Side-chain substitutions in a minibinder against an SMI1/KNR4 family protein

The target is a bacterial SMI1/KNR4 family protein.

Target sequence: MYSRLHNDNIGSVSSGTMRPEDLIPAFLWELEHQSKLLKGHKGLIEEINTRMESDEYYETEDADYDLEALFDALNEYCMPYFYFGAHPGDGADFGYWLCEDFKYNFDGLKVDDLSDIPTGYTGEVLQVNDHGNMTLYYCSLGRLYEIWSIV

Starting binder sequence: MPLSAEELEALIEFLEAELEEIKAQVREGLREYIKAERQGKDNSPEGQAAQREYLAYAQAFQSIRYQLHRARRRLARQ

All structures and binding outcomes described here come from computed models of the complex, not from measurement.

Variant 1. With Tyr66 to Phe, in helix 2, the binder likely ranks below the template (the best design so far, here the starting sequence). Phe keeps the packing against the target's Tyr81, Cys99, Asp101, Phe102 and Asn105, but lacks the hydroxyl that hydrogen bonds to the Asn105 backbone. Distant contacts with the target's Arg19 and Gly91 also lapse, so the hydroxyl may not be the whole explanation. Tyr66 stays.

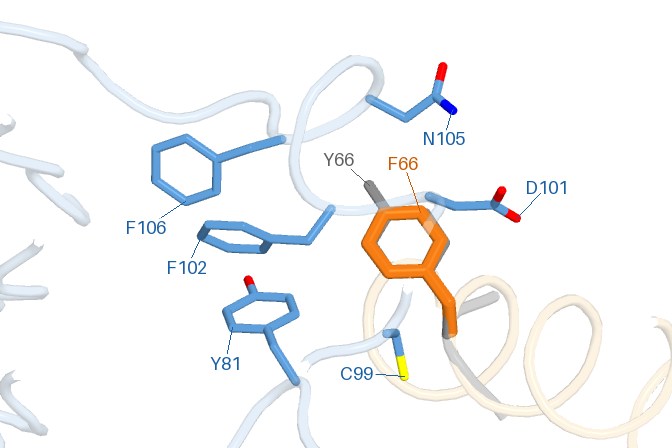
Tyr66 to Phe, with the old side chain in gray, the new one in orange, and target residues including Tyr81, Phe102 and Asn105 in blue. Here and below, any dashes link polar atoms that lie close in one sampled model; the discussion ignores those that don't recur across predictions.

Variant 2. After Arg77 to Tyr, near the end of helix 2, the binder is predicted to hold the target far more tightly than the template does. Arg forms a salt bridge with Asp107 in a target loop. Tyr instead packs against the target's Tyr2, Glu124 and Tyr138 and hydrogen bonds to Glu124, while binder His69 gains a hydrogen bond to the backbone of target Tyr81. A rigid ring that both covers surface and donates a hydrogen bond is probably worth more than a flexible ion pair. This variant becomes the template.

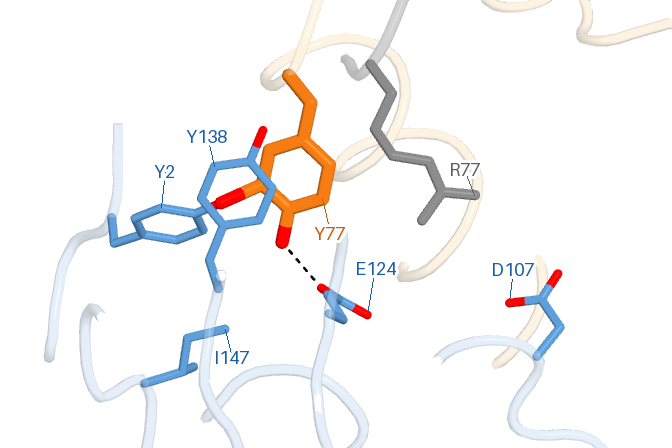
Arg77 to Tyr, shown with target Tyr2, Asp107, Glu124 and Tyr138.

Variant 3. If Arg27 to Tyr is engineered into helix 1, the target is expected to find the binder an essentially unchanged partner. The salt bridge to target Glu68 gives way to packing along Glu68, Phe71 and Asp72 of the same target helix, with a hydrogen bond to Asp72. Binder Arg31 takes over the pairing with Glu68, which may help the exchange come out even. Arg27 is retained.

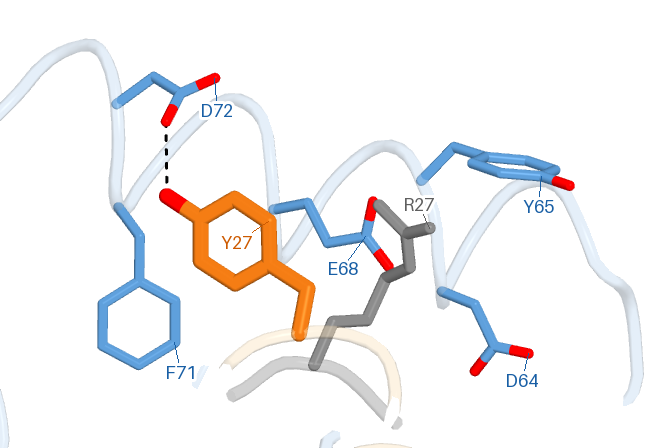
Arg27 to Tyr, beside target Glu68, Phe71 and Asp72.

Variant 4. The variant carrying Arg73 to Lys, in helix 2, has far lower predicted affinity than the template. Arg lies against the target's Tyr2, Pro80 and Tyr81 and pairs with Glu124. Lys keeps that salt bridge, adds one to Asp107 and hydrogen bonds to Tyr81, but the packing disappears, as does the bond from binder His69 to the Tyr81 backbone. Charge alone seems insufficient where the flat guanidinium group also serves as a packing surface. The substitution is dropped.

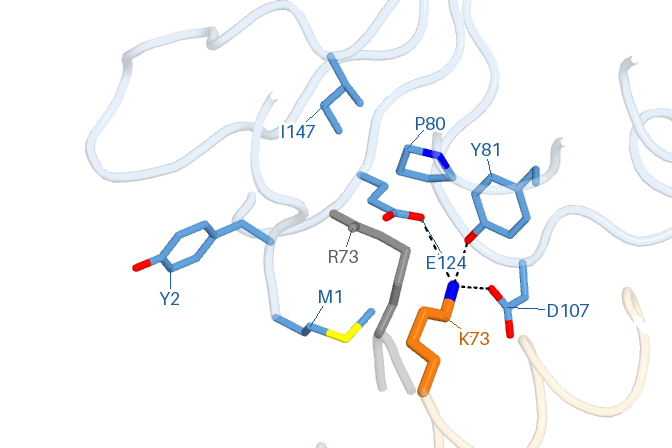
Arg73 to Lys, among target Tyr2, Pro80, Tyr81, Asp107 and Glu124.

Variant 5. Glu37 to Leu, applied to helix 1, yields a much looser binder in the model. Glu forms a salt bridge with Arg19 in a target loop, whereas Leu touches the neighboring Met18, and the binder settles in a different pose. With the whole arrangement altered, the loss cannot be assigned to the missing salt bridge alone. Glu37 stays.

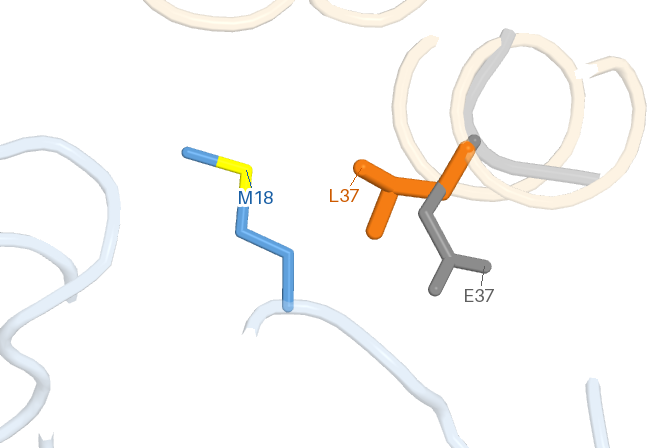
Glu37 to Leu near target Met18, with the old binder superimposed on the new pose.

Variant 6. Provided Arg38 to Ala is present in helix 1, the binder's predicted hold loosens greatly. Arg pairs with target Glu21, although it also lies near the like charge of target Arg19. With Ala the complex cannot be modelled reliably, so no new contacts can be described. The bridge to Glu21 may help locate this end of the helix, outweighing any repulsion. The template is unchanged.

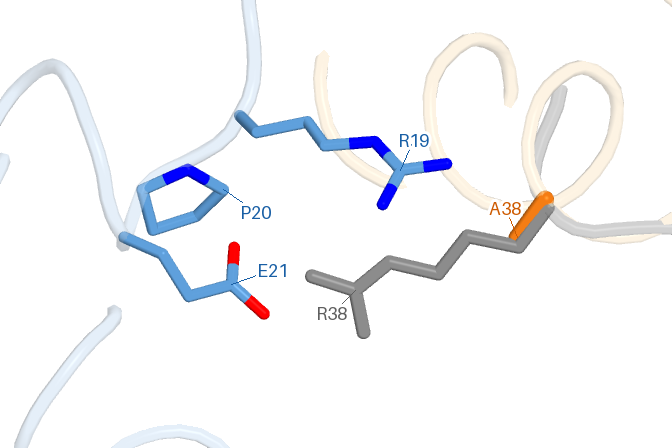
Arg38 to Ala, overlaid on the template's pose beside target Arg19, Pro20 and Glu21.

Variant 7. With Gln62 to Ser, in helix 2, the binder likely ranks alongside the template. Gln rests against the target's Tyr83 and Glu100 and hydrogen bonds to the Glu100 backbone. In a changed pose, the shorter Ser still touches Tyr83 and bonds to the backbone of target Phe82 instead. One backbone partner may compensate for the other, though the movement clouds the comparison. Gln62 is kept.

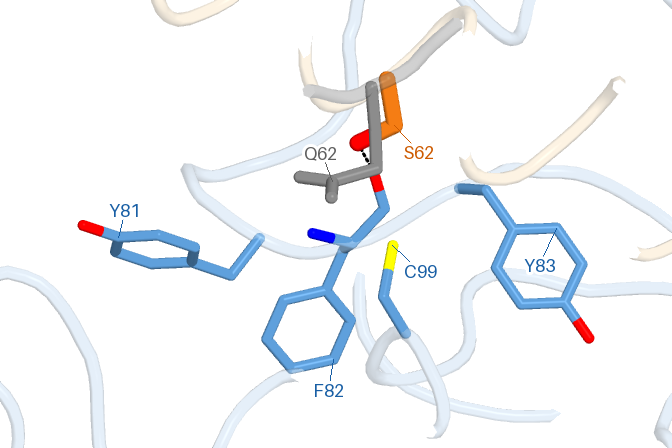
Gln62 to Ser near target Phe82 and Tyr83, with the old binder superimposed on the new pose.

Variant 8. After Ser63 to Arg, in helix 2, the modelled binder holds the target more tightly than the template does. Ser hydrogen bonds to Asp101 on a target helix, and Arg forms a salt bridge with the same residue. Giving that carboxylate a charged partner, without disturbing other contacts, plausibly explains the gain. This variant, carrying both Tyr77 and Arg63, becomes the template.

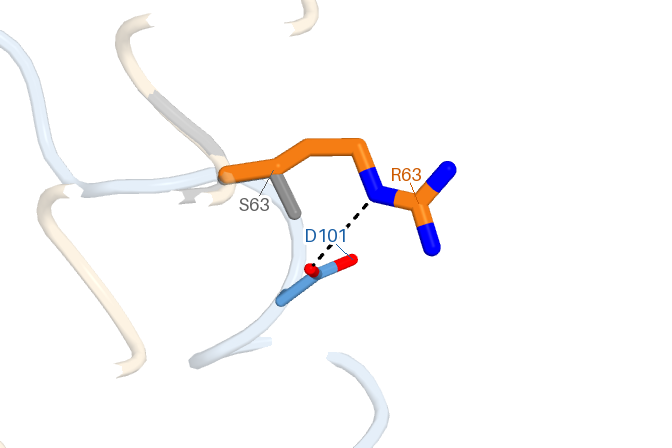
Ser63 to Arg, facing target Asp101.

Variant 9. If Tyr54 to Gln is introduced into helix 2, the target is predicted to find the binder a looser partner. Both side chains touch target Met18, but a small polar amide probably makes a poorer surface for methionine than an aromatic ring. Binder Arg31 also loses its packing against target Asp64. Tyr54 remains.

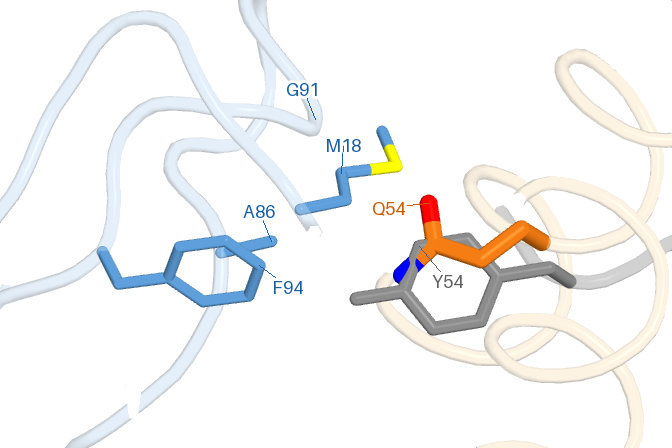
Tyr54 to Gln, with target Met18, Gly91 and Phe94.

Variant 10. Tyr66 to Phe, now made in the template with Tyr77 and Arg63, gives similar predicted affinity. Again the ring keeps its packing and loses the hydrogen bond to the backbone of target Asn105. This time binder Arg70 bonds to that backbone, giving up its salt bridge with target Asp107, and binder Gln62 gains a hydrogen bond to target Glu100. Such compensation may explain why the same substitution costs less than in variant 1. Tyr66 is retained.

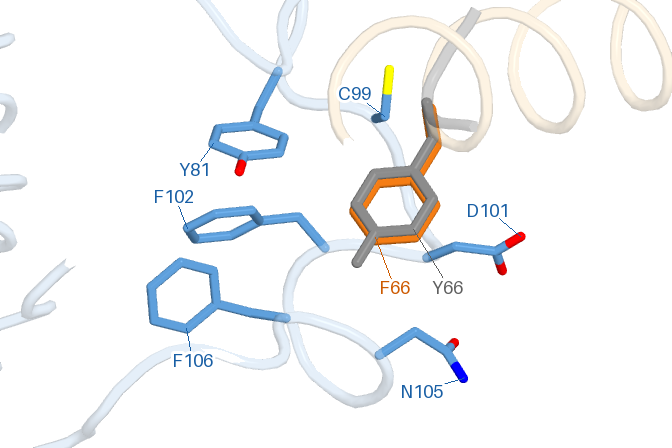
Tyr66 to Phe, among target Tyr81, Cys99, Asp101, Phe102 and Asn105.

Variant 11. Glu37 to Phe, applied to this binder, yields a predicted equivalent of the template. As with Leu, the salt bridge to target Arg19 is lost and the pose changes, but Phe reaches target Ala92 as well as Met18. The salt bridge therefore appears dispensable. The larger ring may recover what Leu cannot, although the two are tested in different templates. Glu37 is kept.

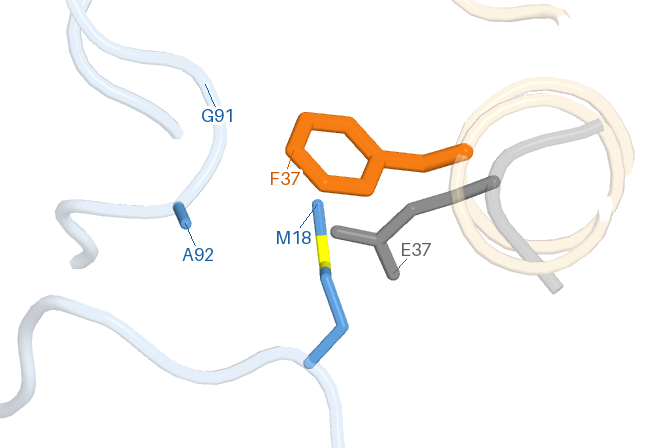
Glu37 to Phe near target Met18 and Ala92, with the old binder superimposed on the new pose.

Variant 12. Provided Leu30 to Ile is present in helix 1, the binder's hold is expected to stay about the same. Either isomer packs against target Met18, and binder Ile34 loses its contact with target Pro20 at no evident cost. Hydrophobic bulk seems to matter more here than the position of the branch. Leu30 stays.

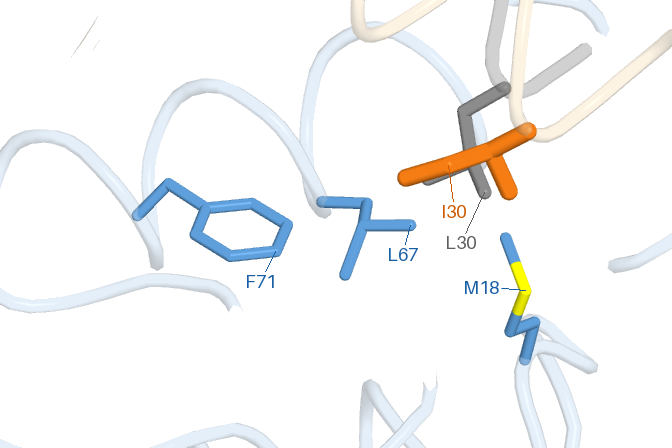
Leu30 to Ile, with target Met18, Leu67 and Phe71.

Variant 13. With Arg38 to Tyr, the binder likely ranks far below the template. Tyr offers size and a hydrogen bond donor, but no positive charge for target Glu21, and no dependable binding arrangement emerges. Since both Ala and Tyr fare this way, lost bulk is an unlikely explanation. The substitution is not kept.

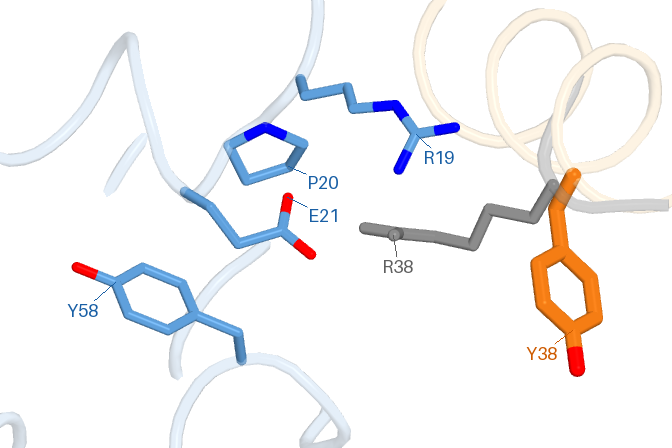
Arg38 to Tyr, overlaid on the template's pose beside target Arg19, Glu21 and Tyr58.

Variant 14. After Arg38 to Lys, the binder is predicted to hold on about as tightly as the template does. Lys preserves the salt bridge with target Glu21 and packs against target Arg19. In contrast to position 73, this site appears to need only a positive charge on a long side chain. With nothing gained, Arg38 remains.

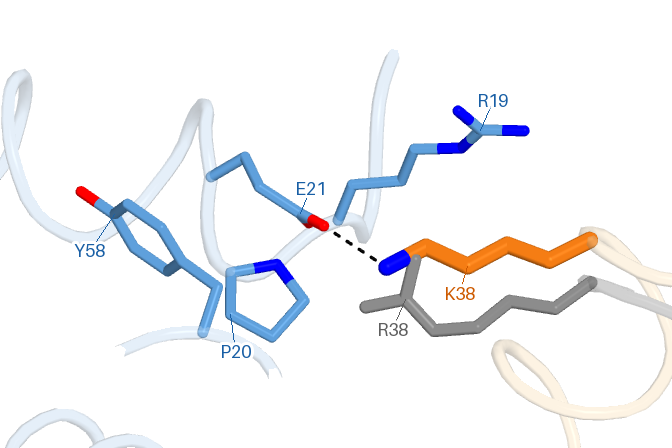
Arg38 to Lys, beside target Arg19, Pro20 and Glu21.

Variant 15. If Gln59 to Tyr is built into helix 2, the target is expected to find the binder much the same partner. Gln only grazes Pro88 in a target loop, while Tyr lies against both Pro88 and Glu100. The added contact brings no evident benefit, perhaps because it is peripheral. Gln59 is retained.

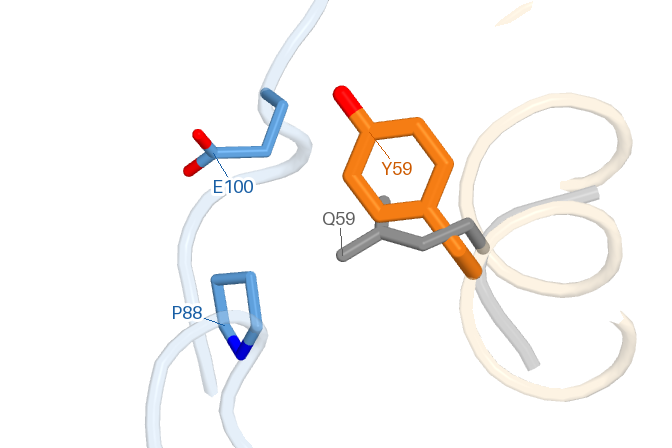
Gln59 to Tyr, with target Pro88 and Glu100.

Variant 16. The variant with Arg73 to Phe has lower predicted affinity than the template. Arg here packs against the target's Pro80, Tyr81 and Ile147 and pairs with Glu124, whereas Phe merely touches Glu124. Binder Tyr77 also loses its hold on Glu124, and binder His69 its bond to the Tyr81 backbone. Taken with the Lys result, this suggests that Arg supplies both shape and charge and supports its neighbors. Arg73 stays.

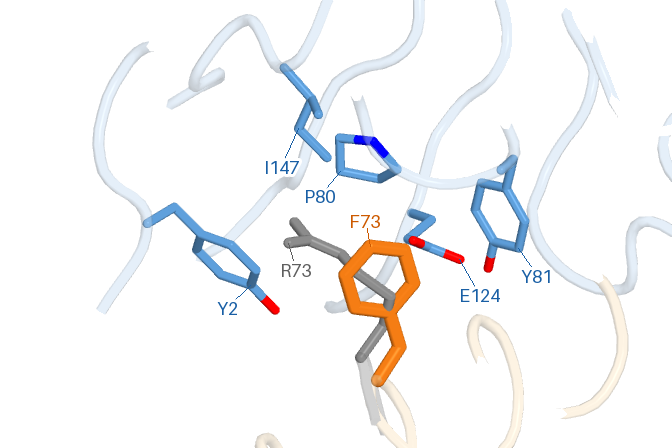
Arg73 to Phe, among target Pro80, Tyr81, Glu124 and Ile147.

Variant 17. Arg38 to Ile, applied to this binder, yields a far looser binder by prediction. The branched hydrocarbon cannot pair with target Glu21, and the binder's placement again becomes uncertain. Every uncharged replacement tried here behaves this way while Lys is tolerated, which points to the charge as the requirement. The substitution is dropped.

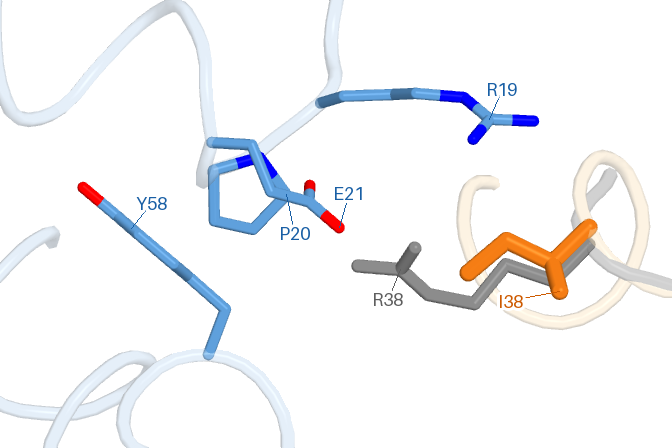
Arg38 to Ile, overlaid on the template's pose beside target Arg19, Pro20 and Glu21.

The best design overall is variant 8, which carries Arg77 to Tyr and Ser63 to Arg. Its interface is modelled with confidence, and it is predicted to bind far better than the starting design.

Final binder sequence: MPLSAEELEALIEFLEAELEEIKAQVREGLREYIKAERQGKDNSPEGQAAQREYLAYAQAFQRIRYQLHRARRRLAYQ

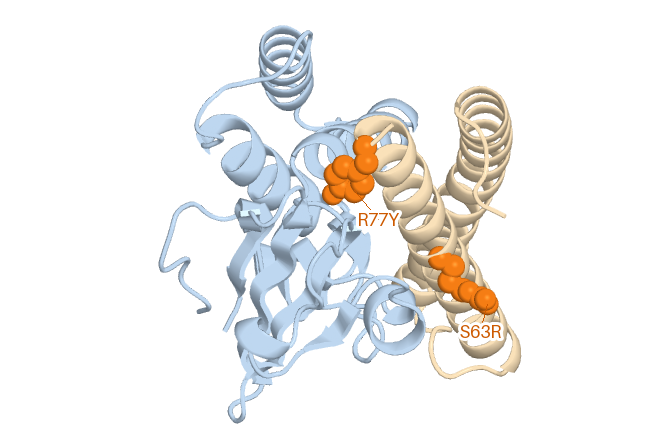
The final complex, with the target in pale blue, the binder in pale orange, and the substituted Arg63 and Tyr77 side chains as orange spheres.

The predictions favor a binder that meets this target's carboxylates with positive charge and its nonpolar patches with well-fitted side chains. In helix 2, they prefer Tyr77 against the target's Glu124 and Tyr138, Arg63 opposite Asp101, and Arg73 lying on Pro80 and Tyr81 while pairing with Glu124. Binder position 54 does better with an aromatic ring against target Met18 than with an amide. At position 66, Tyr is the safer choice, since Phe matches it in only one of the templates tested.

In helix 1, the predictions favor Arg or Lys at position 38 for target Glu21, and accept either Leu or Ile at position 30 against target Met18. Binder Lys23, Arg27 and Arg31 face the target's Asp72, Glu68 and Asp64, although only position 27 is tested, and it also accepts Tyr. Positions 59 and 62 tolerate the changes tried without gaining from them. The substitutions to avoid, on these predictions, are an uncharged residue at 38, Lys or Phe at 73, Gln at 54 and Leu at 37.